# Reading a minibinder's interface with Gp205

Let's begin with a 93-residue minibinder and how it sits on its target, Gp205 from Kyanoviridae. Every structure and binding outcome here is a computational prediction; nothing comes from an assay.

Target sequence: MANLTNLTSIQKDELIQKYIELQVDGMDHKDMYHFVYNVLAEDFDKLSDLELEDEIRYTFDDETFDDLIESVSNETVLDTNNTGGKY

Starting design: SEREMRRRMLELLYRKRPPGMSSREFMKLVVVSMYLVYMLGEALEEAGVEDPDEVYEEVYERAERILDEAKERGESVAEIIRALMRLVIRAIQ

Computed backbone of the complex, before any changes:
């Protein structure tokens, strides 16, 4: 009967690596997307506001950061003010 | 090819696994890296790149440097993931 308690620490490490491979090989890209999204959400939640801004500007650029801010700020305000049916 | 790049990246991650990284942290690194290879492959196909293997080789070499430097500096899995993401994002642009 196979049993984890009979394995050495090195053998357990090898088993875990093979299990990771098995799990990843079974993921489609939708599964991976959700996994990655949750990893990033956890990591970014740990950043201060300044660290998050710096991360976005460093990974992309200043324009991308400004556009992200505008998308969540201006759209809400504009919807409230532009209710005249032209929208 | 994307499948060959995926296999090479997985081998690189196992070979360059930072000492003391937990299995949970390493799982995050593996899944993020496999998704980044997928993103790169999709972007190269969409752009109609003539020699995608040349791009794969450059990304692989830079990823190896990122992992080597992470070991030297004692970087966290989060820092490594962010560096790999930047690499692929910039390669797609």

The binder meets a largely helical surface, mainly with its second and fourth helices. Helix 2 lays M27, V31, M34 and Y35 across a hydrophobic stretch that includes the target's I20, V24, M32, F35 and V36. Helix 4 brings R82, R86 and R90 toward the target's E55, Y58 and T59. Helix 1 adds contacts through R6 and Y14.

Each trial makes one or more replacements in the running best and is compared with it. Replacements always refer to the binder.

## 1. Y38E

With Y38E, predicted binding is about the same. The helix 2 tyrosine rests against the target's H29. Glutamate keeps that contact and adds a hydrogen bond, while the binder's Y35 also reaches H29. Either side chain seems to suit this histidine, and we keep the starting design.

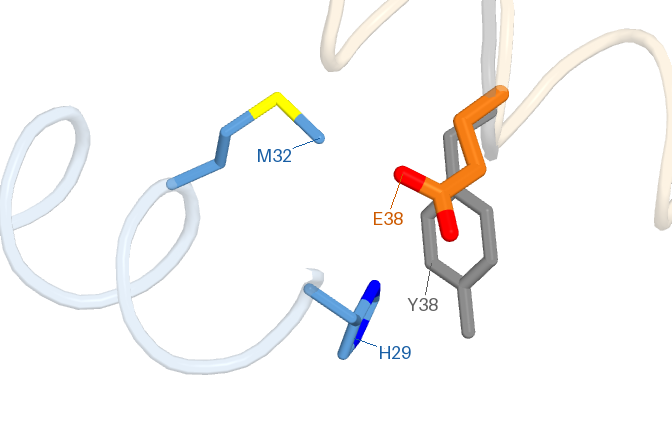
Y38E near the target's H29 and M32, with the old side chain gray, the new one orange and target residues blue. Throughout, dashed lines are the polar contacts of just the one model drawn; the text goes by what most predictions agree on, which may be fewer bonds.

## 2. K28Y

K28Y is expected to make a weaker binder. Lysine does two jobs on helix 2: its carbon chain lies against the target's F35 and V39, and its charged tip pairs with E42. Tyrosine manages only the packing. The lost salt bridge is the likely cost, despite new contacts along helix 4.

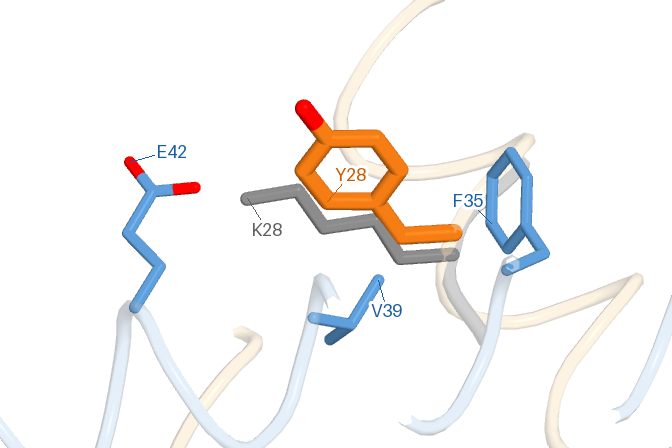
K28Y beside the target's F35, V39 and E42.

## 3. E2Y+Q93M

E2Y+Q93M leaves computed binding essentially level. These positions lie at opposite ends of the binder. Tyrosine 2 only grazes the target's H29, where glutamate had no lasting contact. Methionine 93 brushes F60, as glutamine did, and also D61. Both seem too peripheral to matter.

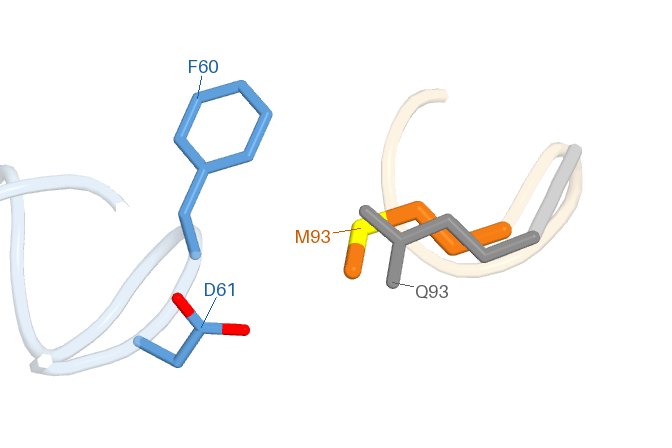
Q93M near the target's F60 and D61.

## 4. R6M+M27A

After R6M+M27A, computed binding goes down. On helix 1, methionine gives up R6's salt bridge to the target's D25. On helix 2, the binder's M27 spans the target's I20, Q23, V24 and F35, whereas alanine reaches only I20. The binder's M34 also loses the target's M32. An underfilled hydrophobic patch is plausible, though this trial cannot separate the replacements.

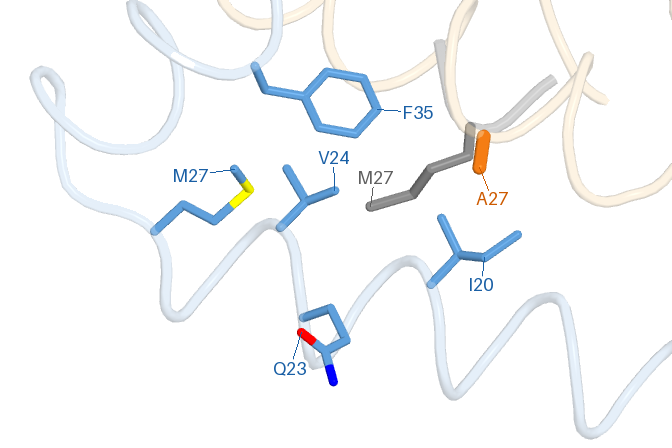
M27A among the target's I20, Q23, V24, M27 and F35.

## 5. I89L

Predicted binding hardly moves with I89L. Both side chains sit against the target's F60 from helix 4. They share size and hydrophobic character, and the ring appears indifferent to where they branch. I89 stays.

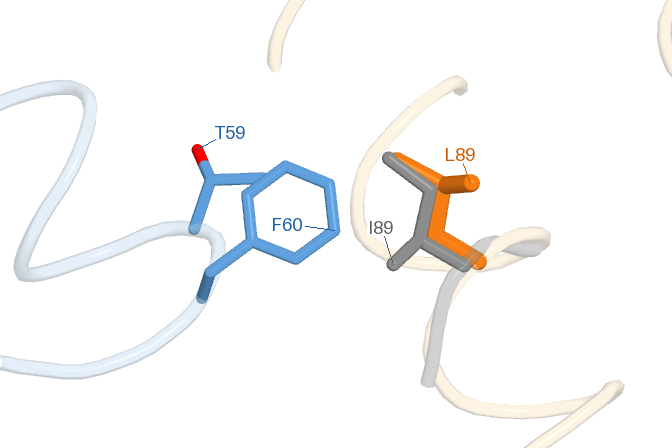
I89L next to the target's T59 and F60.

## 6. R6Q

R6Q is expected to bind about as well as the running best. Glutamine loses the salt bridge to the target's D25, and the binder's M34 slips off the target's V24. That bridge looks dispensable, which makes M27A the likelier cause of the decline in trial 4.

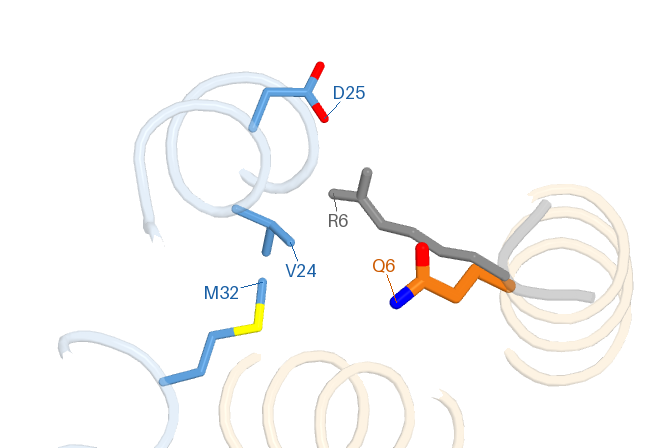
R6Q with the target's V24, D25 and M32.

## 7. Y14L+R82E

For Y14L+R82E, predicted binding is roughly unchanged. Leucine still touches the target's Q17 but cannot make tyrosine's hydrogen bond to its backbone. At binder position 82, a salt bridge to the target's E55 becomes a meeting of like charges, and contact with F44 appears. The binder's A78 also leaves the target's D43. We might expect a penalty, and the contacts don't explain its absence.

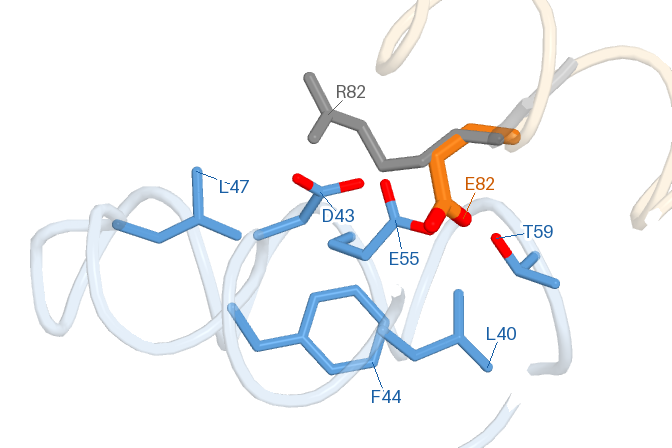
R82E among target residues including D43, F44 and E55.

## 8. R86E

With R86E, computed binding goes down sharply. The helix 4 arginine pairs with the target's E55 and lies along Y58 and T59. Glutamate retains the packing but loses the pairing. A negative charge probably suits this spot on an acidic surface poorly, although position 82 has just tolerated the same reversal.

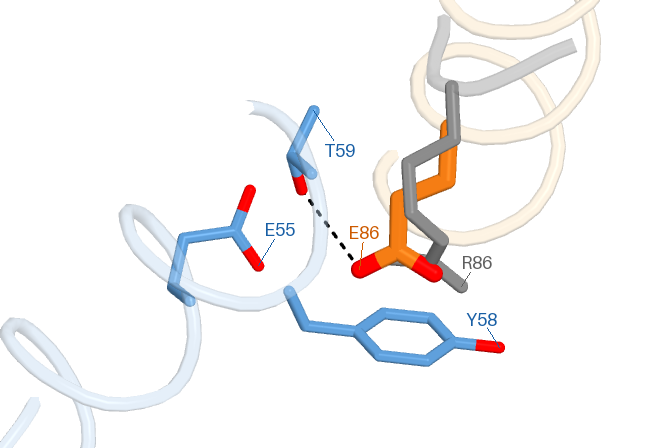
R86E beside the target's E55, Y58 and T59.

## 9. F26M+M27F

F26M+M27F is expected to be a stronger binder. Position 26 loses its contact with the target's I20, while phenylalanine 27 covers the same I20, Q23, V24 and F35 as methionine did. The binder's Y14 loses its hydrogen bond to the target's Q17.

A broad, rigid ring may fill the patch better, but the contacts don't show why, and neither replacement is tested alone. Both go into the new running best.

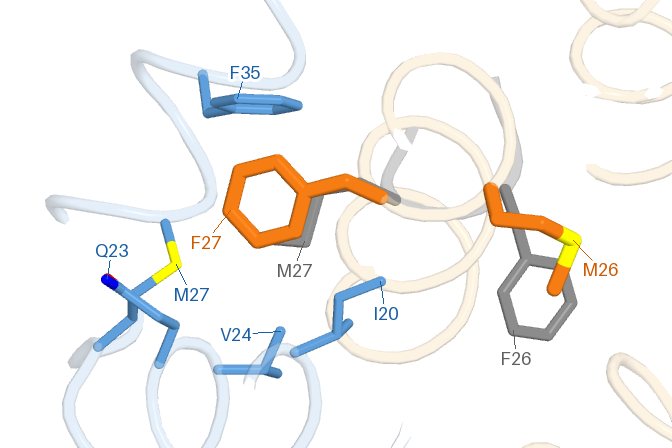
F26M+M27F with the target's I20, Q23, V24, M27 and F35.

## 10. E46A

Computed binding holds steady with E46A. Neither glutamate nor alanine makes a lasting target contact from this part of helix 2, so the interface has little to lose or gain. We keep E46.

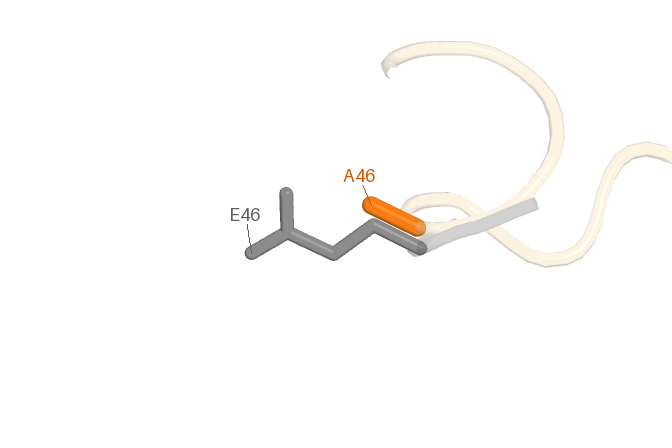
E46A, with no target residue close enough to be drawn.

## 11. A78H+R90A

A78H+R90A brings no appreciable change in predicted binding. On helix 4, histidine meets the target's D43 as alanine did. Shortening R90 removes its hydrogen bond to the backbone of the target's Y58. That bond seems optional here, unless the histidine compensates. Neither replacement is kept.

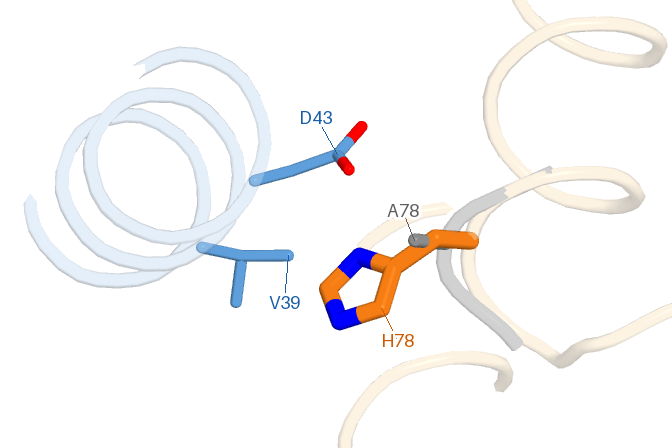
A78H near the target's V39 and D43.

## 12. V31P

V31P is expected to be a much weaker binder. Valine sits centrally on helix 2, against the target's M27, M32 and F35. Proline keeps F35 and reaches V24 but loses both methionines. The binder's F27, K28 and V30 each lose packing too, although S23 and V32 gain some.

Proline cannot donate the backbone hydrogen bond a helix needs, so a distorted binding face is a reasonable inference.

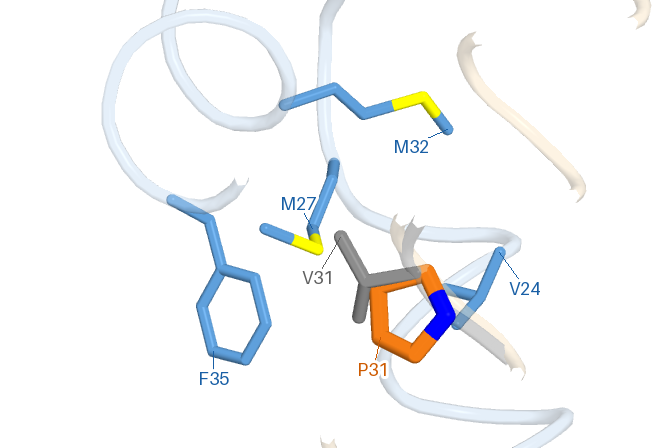
V31P among the target's V24, M27, M32 and F35.

## 13. Y14D+A78L

Predicted binding is weaker with Y14D+A78L. Aspartate still touches the target's Q17, leucine still touches its D43, and the binder's M26 gains the target's I20. These contacts don't account for the decline. Adding negative charge near an acidic target could hurt, as could setting a greasy side chain against a carboxylate, but we cannot tell which.

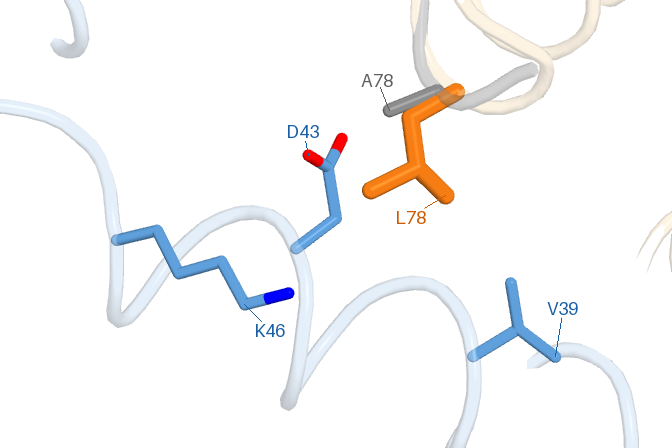
A78L beside the target's V39, D43 and K46.

## 14. I81R

With I81R, computed binding goes up. Isoleucine on helix 4 only skims the target's V39 and L40. Arginine lies along L40 and forms a salt bridge with D43, so its long chain and positive tip both seem well matched.

Its neighbours adjust. R82 picks up the target's Y58, while R86 and R90 gain backbone hydrogen bonds to Y58 and T59, respectively. The binder's F27 leaves the target's Q23, and R86 loses its bridge to E55, suggesting that this bridge alone doesn't explain trial 8. I81R joins the running best.

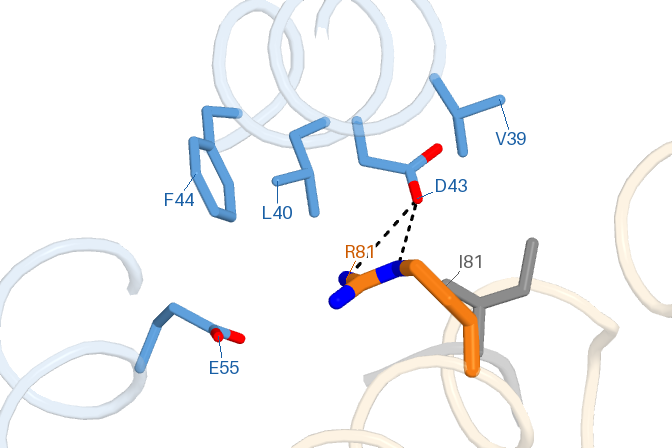
I81R among target residues including V39, L40 and D43.

## 15. Y35N

Y35N gives weaker predicted binding. The helix 2 tyrosine spreads across the target's M32, Y33 and V36. Asparagine, smaller and more polar, misses Y33. The binder's M34 also loses the target's M32, though F27 regains Q23. This patch probably favors a broad aromatic face.

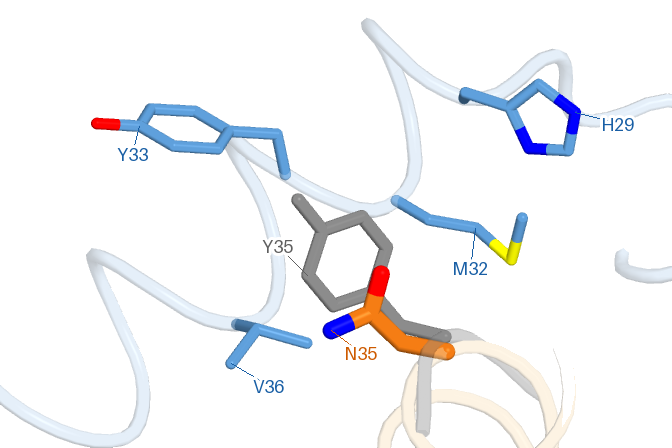
Y35N beside the target's H29, M32, Y33 and V36.

## 16. K28M+M34V

Computed binding goes down a long way with K28M+M34V. Methionine 28 preserves packing on the target's F35 and V39 but loses the E42 salt bridge, echoing trial 2. Valine 34 still reaches the target's V24 and M32, though it is shorter and less suited to a helix. On helix 1, L10 leaves the target's E21 and R6 pairs with D25. The lost lysine charge probably contributes, but M34V may share the cost.

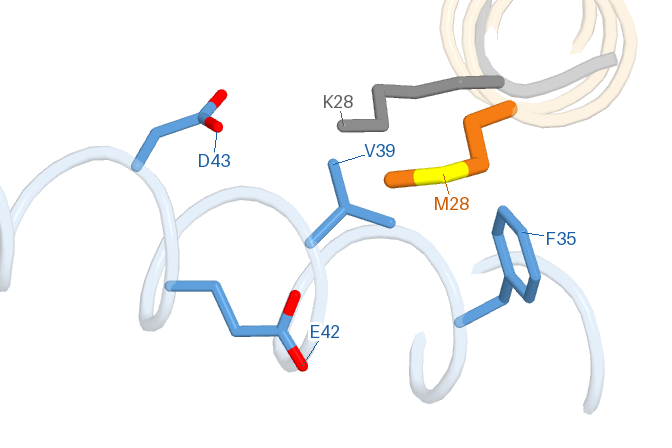
K28M near the target's F35, V39, E42 and D43.

## 17. R90K

R90K leaves predicted binding about where it was. Arginine now hydrogen bonds to the backbone of the target's Y58, T59 and F60, while lysine reaches only F60. As trial 11 suggested, this network seems to add little. R90 remains.

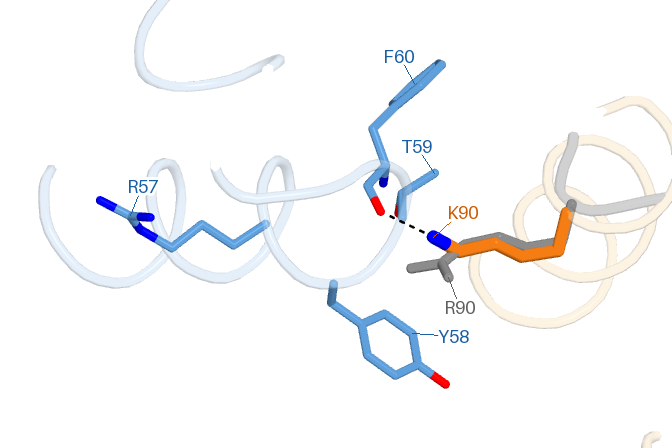
R90K alongside the target's R57, Y58, T59 and F60.

## 18. R82L+I89L

For R82L+I89L, predicted binding is far weaker. Leucine 82 trades the target's Y58 and the E55 salt bridge for contact with F44. Leucine 89 keeps F60 and adds T59. Along helix 4, R81 shifts from the target's L40 to V39, and R86 and R90 lose backbone hydrogen bonds.

I89L alone made little difference in the starting design, so suspicion falls on R82L. Yet glutamate was tolerated at 82 in that earlier setting. The position may need polarity more than positive charge, or may matter more once R81 is present.

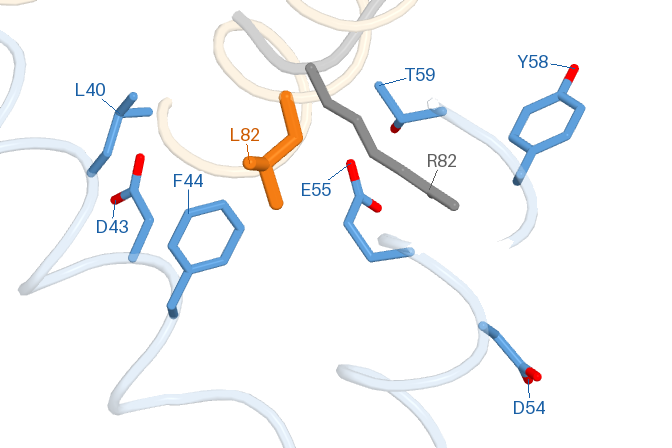
R82L among target residues including F44, E55 and Y58.

## 19. Y14F+E46A

Y14F+E46A is expected to bind much like the running best. Phenylalanine keeps the target's Q17 and also touches I20, while position 46 still has no stable contact. Tyrosine's hydroxyl seems unnecessary, and neither replacement is carried forward.

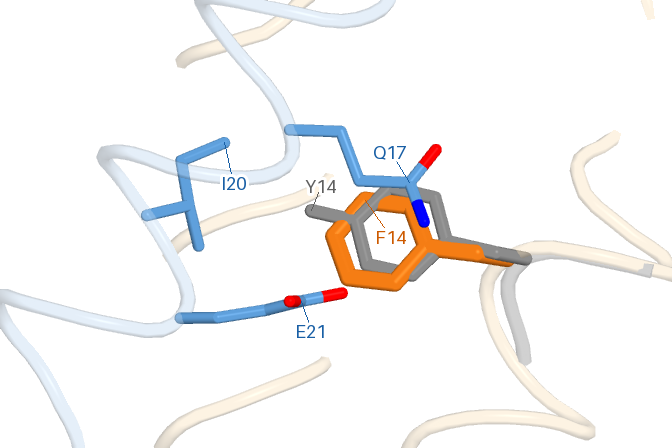
Y14F near the target's Q17, I20 and E21.

## What Gp205 wants from a binder

The overall best design comes from trial 14 and carries F26M+M27F+I81R. Its predicted binding is far stronger than the starting design's, and its interface is modelled with confidence.

Final design: SEREMRRRMLELLYRKRPPGMSSREMFKLVVVSMYLVYMLGEALEEAGVEDPDEVYEEVYERAERILDEAKERGESVAEIRRALMRLVIRAIQ

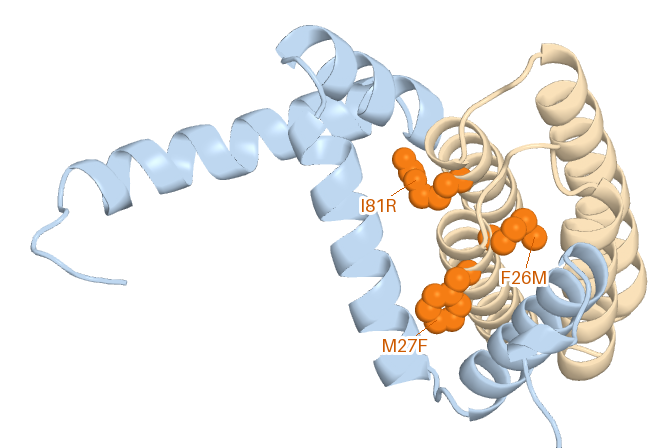
The whole final complex, with the target pale blue, the binder pale orange and side chains that differ from the start as orange spheres.

The predictions favor an intact helix 2 covering the target's hydrophobic surface. That means a large nonpolar side chain at binder position 27, best seen as phenylalanine alongside M26, with valine at 31 and tyrosine at 35. K28 suits the border, combining packing with a charge for the target's E42.

On helix 4, they favor arginine at 81 for the target's L40 and D43, arginine at 86 by Y58 and T59, and a polar side chain at 82. Either isoleucine or leucine can meet the target's F60 from position 89. Binder positions 2, 6, 38, 46, 90 and 93 look more forgiving.

The predictions argue against proline at 31, glutamate at 86, a small polar residue at 35 and losing the charge at 28. Alanine at 27, leucine at 82 and Y14D+A78L also look unfavorable, though that evidence comes from paired replacements.